# Remodelling a Nanobody Interface on the Maturation Factor HypA

## The covered surface

The target was the hydrogenase maturation factor HypA from Francisella, a member of a protein family that helps deliver nickel to hydrogenase enzymes. The nanobody covered a surface built from one face of a helix and a neighbouring strand. Much of that surface is greasy, but it carries charged residues at its edges. All structures and all effects on binding described here were computed; none was measured.

Target sequence: MHEFSLCQSVISIAKKAAENNSKKVSKIVVKIGNLAGVDIESFEFWFPVAAKDSVLEQAKLEIIHEQAIAKCKACEHEFELTRLYEQCPNCGSFEKDILKGKDMLVESIVFN

Starting nanobody sequence: EVQLVESGGGLVQAGGSLRLSCVASGISISGDALAWYRQPPGNERDWVATILGIIKLRADSVKGRFTVSRDNAKNTLYLQMNSLEPEDTATYYCWDEDNDIWGQGTLVTVSS

Co-folded model of the target and the binder:
Amino acid sequence: MHEFSLCQSVISIAKKAAENNSKKVSKIVVKIGNLAGVDIESFEFWFPVAAKDSVLEQAKLEIIHEQAIAKCKACEHEFELTRLYEQCPNCGSFEKDILKGKDMLVESIVFN
Amino acid sequence: EVQLVESGGGLVQAGGSLRLSCVASGISISGDALAWYRQPPGNERDWVATILGIIKLRADSVKGRFTVSRDNAKNTLYLQMNSLEPEDTATYYCWDEDNDIWGQGTLVTVSS
């Protein structure tokens, strides 16, 4: 289960960030790029299951959506990218650098 | 034979930028949990940032200023450091958590 494994990974990383705090986590904010390959409904479904018996067990999950932005290698035009395989709208090139929107970032962890 | 080697450190004025590299040899770091730590003079190592797959997490002290990334084809972990402050002065270490291997460190000095 891809999203369950992602939830486990987020929780593992968040535990390390919380190591010097004796309190439970009340909220975790995760920014998810539209090209990160994450089914958000599935991630939300599995998160409480993966968080069971952890400092994040009671945590509210907040998701911020991030629109991917690409920069064309041919003409340097920046454009929104909804699918990995898209042409530059300015010059038609398929070669691009993806500046953001491919990642999942733990934006903040809030403690009780 | 297996090692992580950091580079890119140096002297920089406050407000400046540096990009650190950590090149792995003798192992593939693809799929591993990788982290940057820093040790300020006379202090213990502090966690800076972690990357695992698409998931990234940063310490609050560097939020908005530092970005961790990796290039699996080059077997390299990066730390982009912007808006550097004197408090960022430290030896920076990369760590492969899965293999428990540390680099030797690269010194970053930020002058006011």

Residues are numbered sequentially along each chain, not by an antibody scheme.

In the starting model, the second binding loop (CDR2) did most of the work. Its Ile54 and Ile55 lay against target Leu6 and Met104, and Ile55 also reached Ser9, Val10 and Ile13 on the helix. Leu52 and Thr50 met Ile13, and Leu57 touched both Ile13 and Val106. The backbones of Ile54 and Lys56 hydrogen-bonded to the backbone of the target strand. Charged pairs formed at two edges: binder Lys56 with target Asp103, and binder Glu97, in the third loop (CDR3), with target Lys16. From the framework, Trp47 covered Ala17, and the Lys63 side chain hydrogen-bonded to the backbone of Glu107.

## The helix face and Lys16

The first variant combined L52N, K56E and E97G. Leu52 had touched target Ser9 and Ile13, Lys56 had paired with Asp103, and Glu97 had paired with Lys16. The variant ranked far lower than the starting design, which remained the current lead. No reliable placement of the new side chains emerged. A likely contributor was charge: Glu56 would have put a negative group near the negative Asp103.

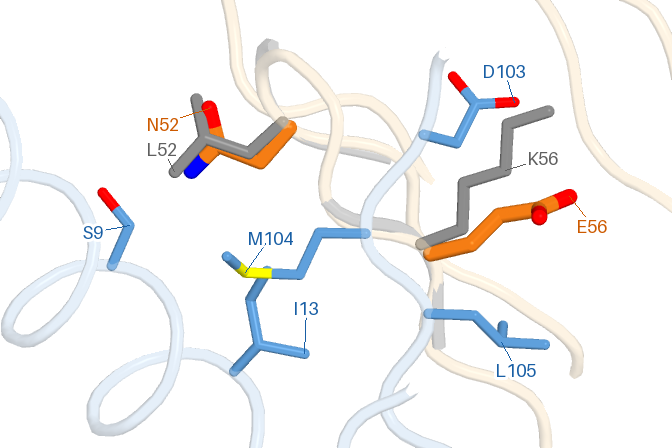
K56E and L52N, laid onto the earlier design's pose, near target Ser9, Ile13, Asp103, Met104 and Leu105, with old side chains gray, new ones orange and target residues blue. Throughout, dashed lines are the polar contacts of just the one model drawn; the discussion ignores those that don't recur across predictions.

The next variant carried T50F and L52Y, two aromatic replacements on the side facing the helix. Thr50 had contacted target Ile13, and Leu52 had contacted Ser9 and Ile13. Predicted binding was reduced, and the lead did not change. The model gave no dependable new contacts. Phe50 is much larger than threonine, so crowding against the helix may have played a part.

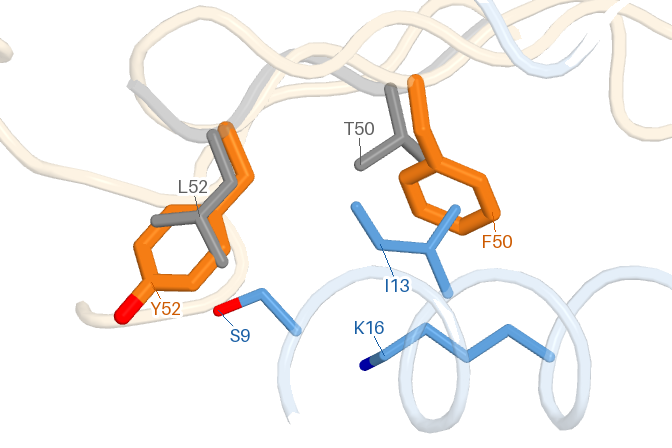
L52Y and T50F near target Ser9, Ile13 and Lys16.

I55L and E97D were then tried together. Ile55 had rested against target Leu6, Ser9, Val10, Ile13 and Met104, while Glu97 held its salt bridge to Lys16. Both mutations were conservative, one keeping a greasy side chain and the other a negative charge. By the model, this variant was less likely to bind, and it was set aside. Its interface was not modelled with confidence. Aspartate is shorter than glutamate and may have reached Lys16 less well, but the pair leaves each mutation's share unknown.

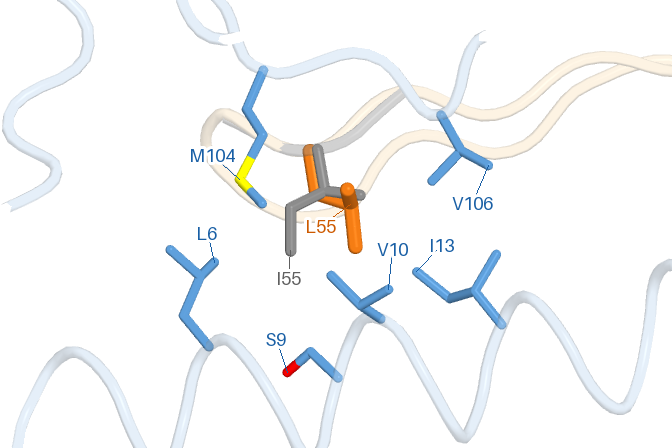
I55L near target Leu6, Ser9, Val10, Ile13, Met104 and Val106.

## The strand beside Asp103

The following variant joined K56R to R58L. Lys56 had made the salt bridge to target Asp103 and backbone hydrogen bonds to Met104 and Val106; Arg58, nearby in CDR2, had only brushed Leu105. This variant ranked higher, and both mutations were carried into the new lead. Arg56 kept every listed contact of the lysine, and Leu58 still only grazed Leu105. The contacts therefore do not explain the gain, although a greasy leucine is a natural neighbour for Leu105.

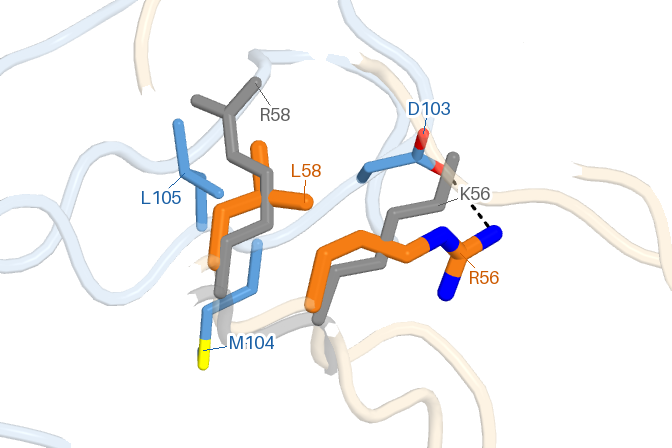
K56R and R58L near target Asp103, Met104 and Leu105.

Against this lead came R56P, L57V and E97I. Arg56 was paired with target Asp103 and bonded through its backbone to the strand, Leu57 touched Ile13 and Val106, and Glu97 was paired with Lys16. Predicted binding was greatly reduced, so the lead stood. No trustworthy contacts could be assigned to the new residues. The loss of charge at both 56 and 97 probably hurt, since neither proline nor isoleucine can form a salt bridge.

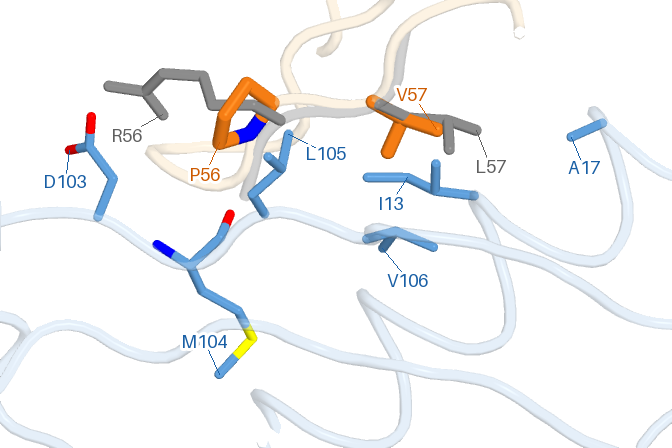
L57V and R56P, laid onto the earlier design's pose, near target Ile13, Ala17, Asp103, Met104, Leu105 and Val106.

A variant with L52G and R56S trimmed two side chains at once. Leu52 had covered part of target Ser9 and Ile13, and Arg56 had faced Asp103. It fell far below the lead and was not kept. The predicted arrangement was too uncertain to read. Glycine has no side chain to cover the helix, and serine has no charge to offer Asp103; either loss could have contributed.

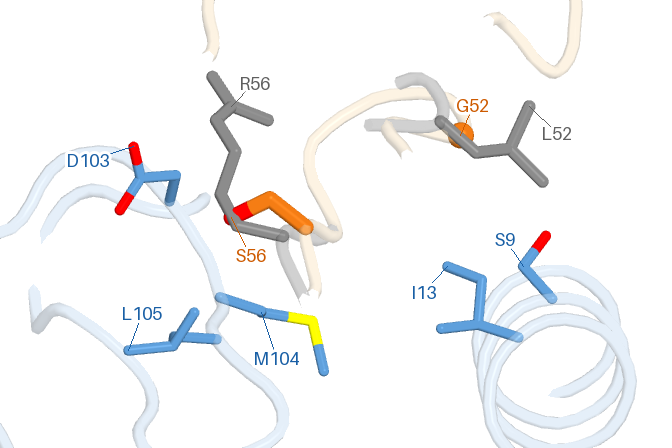
R56S and L52G near target Ser9, Ile13, Asp103, Met104 and Leu105.

I54L and R56L came next. Ile54 had leaned on target Leu6 and Met104 and hydrogen-bonded, backbone to backbone, with Met104; Arg56 had held Asp103. The model considered this variant much less likely to bind, leaving the lead in place. The new leucines had no well-defined partners. Leu56 could not replace arginine's positive charge, which is the simplest explanation for at least part of the drop.

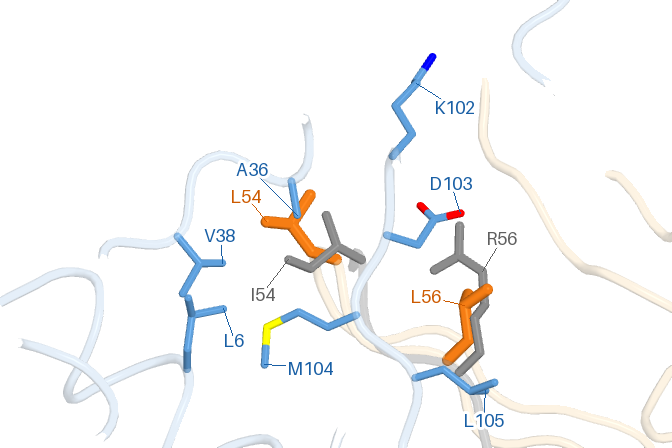
I54L and R56L near target Leu6, Ala36, Val38, Lys102, Asp103, Met104 and Leu105.

In another variant, I55D, R56K and E97Q were combined. Ile55 had been in contact with target Ser9, Val10, Ile13 and Met104, Arg56 with Asp103, and Glu97 with Lys16. This one ranked far lower, and the lead was unchanged. Again, the new contacts could not be resolved. Lys56 preserved the positive charge, so suspicion falls more on Asp55, a charged group placed among mostly greasy residues.

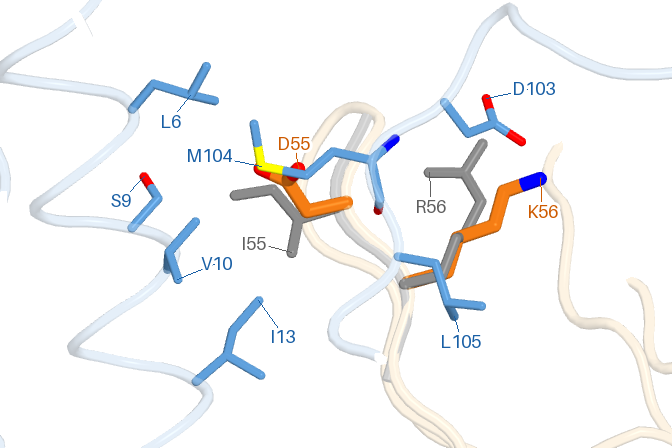
I55D and R56K, laid onto the earlier design's pose, near target Leu6, Ser9, Val10, Ile13, Asp103, Met104 and Leu105.

## Around Ile54 and Ile55

I55D was then paired with E97K, leaving Arg56 alone. The old Ile55 contacts were target Ser9, Val10, Ile13 and Met104, and Glu97 still bridged to Lys16. Predicted binding dropped sharply, and neither mutation was retained. No firm pose was available for either new side chain. Asp55 again put charge in a greasy setting, while Lys97 set a positive group near the positive Lys16.

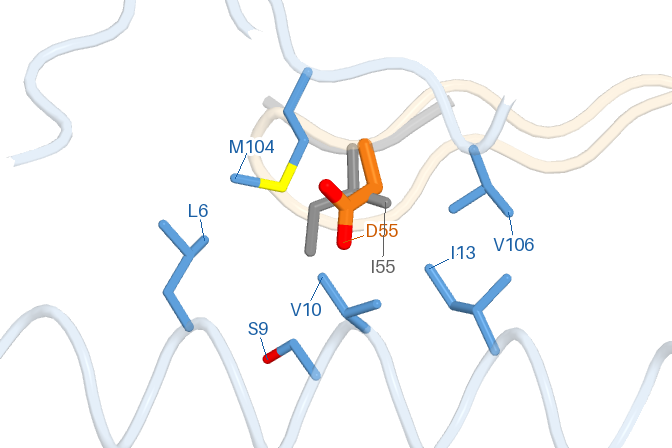
I55D, laid onto the earlier design's pose, near target Leu6, Ser9, Val10, Ile13, Met104 and Val106.

T50V and I54N formed the next variant. Thr50 had contacted target Ile13; Ile54 had touched Leu6 and Met104 and shared a backbone hydrogen bond with Met104. It, too, ranked far below the lead, which was kept. The modelled interface was not clear enough to assign contacts. Asparagine is polar and would have been a poor substitute for isoleucine beside Leu6 and Met104, though the part played by Val50 cannot be separated.

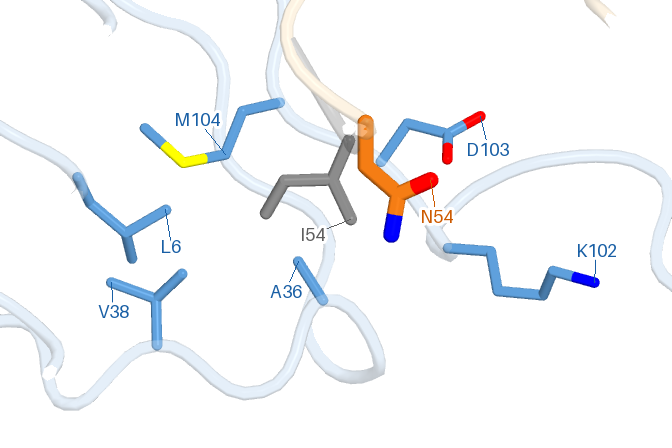
I54N near target Leu6, Ala36, Val38, Lys102, Asp103 and Met104.

I55L returned, this time with L58I. Ile55 had contacted target Ser9, Val10, Ile13 and Met104, and Leu58 had lightly met Leu105. Both mutations exchanged one greasy residue for another of equal size. Even so, the variant was much less likely to bind, by the model, and the lead survived. Its contacts were left unsettled, so they cannot explain the result; side-chain shape may have mattered.

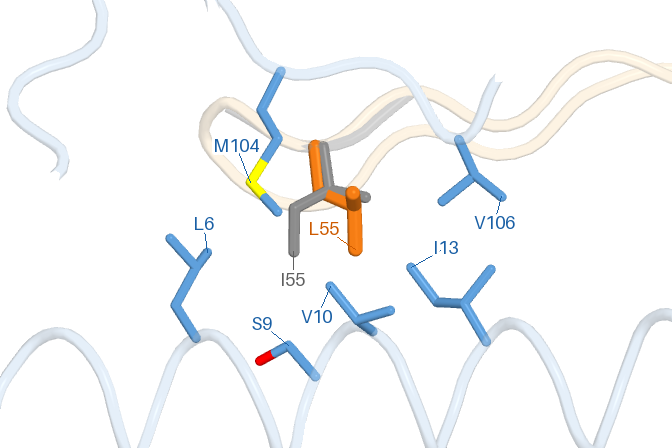
I55L near target Leu6, Ser9, Val10, Ile13, Met104 and Val106.

## Between the helix and the strand

The next pair was L57M and N99Y. Leu57 had bridged target Ile13 on the helix and Val106 on the strand, whereas Asn99, in CDR3, had no steady contact with the target. Predicted binding was greatly improved, and both mutations entered the new lead. Met57 kept the two old contacts and added Ala17 and Ile109. Its longer, flexible, nonpolar side chain probably helped, but Tyr99 came along without a steady contact of its own, and its share is unknown.

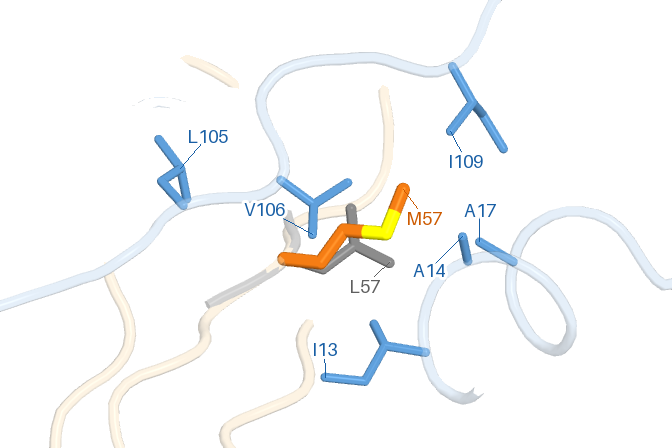
L57M near target Ile13, Ala14, Ala17, Leu105, Val106 and Ile109.

I55Q and R56H were tested on this lead. Ile55 now touched target Leu6, Ser9, Val10, Ile13 and Met104, and Arg56 still paired with Asp103. The variant ranked far lower, and the lead held. Its new contacts could not be placed with confidence. Glutamine is polar and likely suited this greasy patch less well than isoleucine, while histidine is a weaker source of positive charge than arginine.

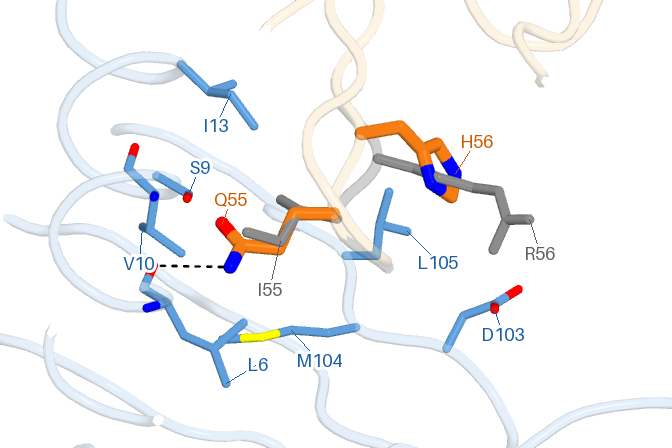
I55Q and R56H near target Leu6, Ser9, Val10, Ile13, Asp103, Met104 and Leu105.

T50I, I54V and E97S followed. Thr50 had met target Ile13, Ile54 had covered Leu6 and Met104 with a backbone hydrogen bond to Met104, and Glu97 had bridged to Lys16. Predicted binding was reduced, so the lead was not replaced. Here the contacts were readable. Ile50 gained Lys16 and Ala17, and there were small gains elsewhere, including a hydrogen bond from binder Tyr37 to target Glu19. But Val54 only skimmed Asp103 and Met104, without the listed backbone bond, and Ser97 touched nothing steadily. The smaller valine and the lost charge probably outweighed the gains.

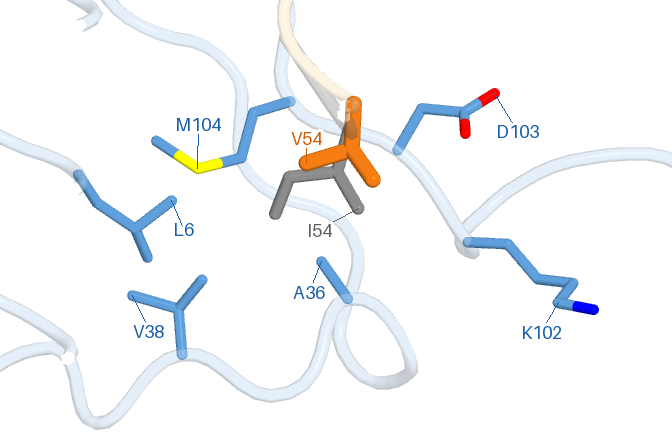
I54V near target Leu6, Ala36, Val38, Lys102, Asp103 and Met104.

## Around Met104 and Leu105

I54L was then combined with I55Y. Ile54 had covered target Leu6 and Met104 and bonded through its backbone to Met104, and Ile55 had spanned Leu6, Ser9, Val10, Ile13 and Met104. The result was a far lower rank, with no change of lead. The new side chains lacked a dependable pose. Tyrosine is bulkier and more polar than isoleucine, so it may have fitted poorly at 55.

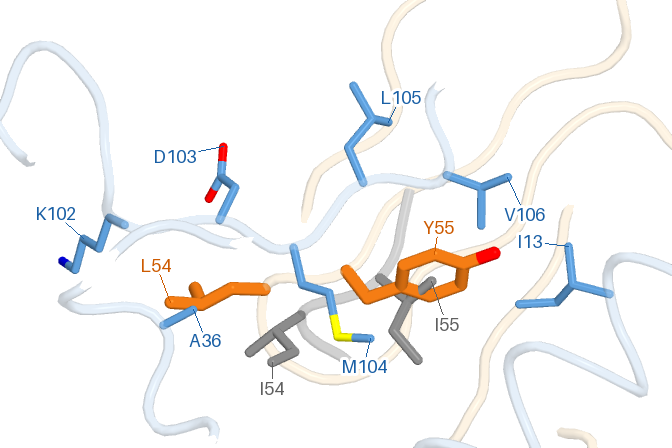
I55Y and I54L near target Ile13, Ala36, Lys102, Asp103, Met104, Leu105 and Val106.

The next variant brought A33T, L52H and L58Y. Ala33, in the first loop (CDR1), had no steady target contact; Leu52 had touched target Ser9 and Ile13, and Leu58 had just reached Leu105. This variant was more likely to bind, by the model, and all three mutations were adopted. His52 hydrogen-bonded to Ser9, and Tyr58 made fuller contact with Leu105. Binder Trp95 now covered Lys16, while the salt bridge from Glu97 disappeared. Thr33 remained without a steady contact. The larger aromatic surface of Tyr58 may have helped, but the three contributions were not separated.

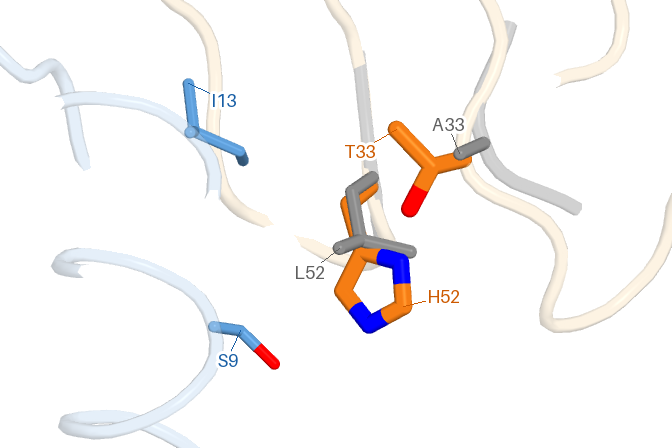
L52H and A33T near target Ser9 and Ile13.

I55F, R56D and Y58I were introduced into this new lead. Ile55 had its usual contacts with target Leu6, Ser9, Val10, Ile13 and Met104; Arg56 was bonded through its backbone to Met104 and Val106, and Tyr58 lay on Leu105. Predicted binding was greatly reduced, and none of the three was kept. The new contacts remained undefined. Asp56 would have brought negative charge close to Asp103, a probable disadvantage, though Phe55 and Ile58 could also have contributed.

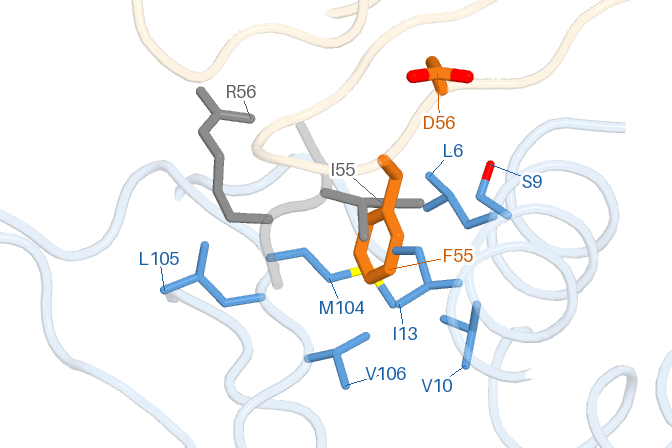
I55F and R56D near target Leu6, Ser9, Val10, Ile13, Met104, Leu105 and Val106.

## What this surface wants from a binder

The best design overall was the lead carrying A33T, L52H, K56R, L57M, R58Y and N99Y. It ranked far higher than the starting nanobody, and its interface was modelled with confidence.

Final nanobody sequence: EVQLVESGGGLVQAGGSLRLSCVASGISISGDTLAWYRQPPGNERDWVATIHGIIRMYADSVKGRFTVSRDNAKNTLYLQMNSLEPEDTATYYCWDEDYDIWGQGTLVTVSS

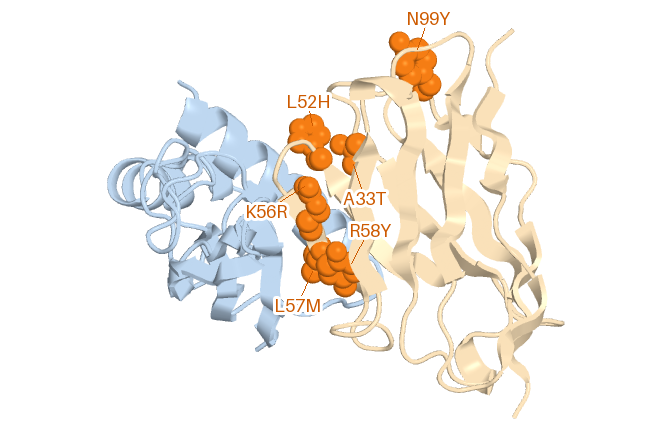
The whole final complex, with the target pale blue, the binder pale orange and the side chains that differ from the start shown as orange spheres.

The predictions favor a greasy centre. Positions 54 and 55 carried it, and isoleucine was retained at both. Every variant that replaced either one ranked lower, whether the newcomer was polar, charged, aromatic or simply another greasy residue. Each also held other mutations, so the cost of any single replacement is uncertain.

At position 57, a long, flexible, nonpolar side chain looks favorable: methionine reached both helix and strand, though it arrived with Tyr99. At 58, tyrosine gave the fullest contact with target Leu105, and leucine was also accepted; isoleucine appeared only in losing combinations.

Position 56 favors a positive side chain near Asp103, with arginine in the best design. Acidic, uncharged and proline replacements, and histidine, all came with large predicted losses, but never alone. The salt bridge itself was not listed in the final interface, where Arg56 contributed backbone hydrogen bonds to the strand, so its importance remains open.

Position 52 is less settled. Histidine gained a hydrogen bond to Ser9 in a successful combination, while asparagine, tyrosine and glycine appeared in unsuccessful ones. Threonine at 50 was never improved upon, even by isoleucine with its added contacts. Glu97 also stayed, although Trp95 took over the contact with Lys16 in the end.

For a new binder, the predictions favor keeping the greasy centre intact, matching the backbone of the target strand, and extending nonpolar or aromatic contact towards Val106, Ile109 and Leu105. They advise against charge or polarity at 55, and against negative charge beside Asp103.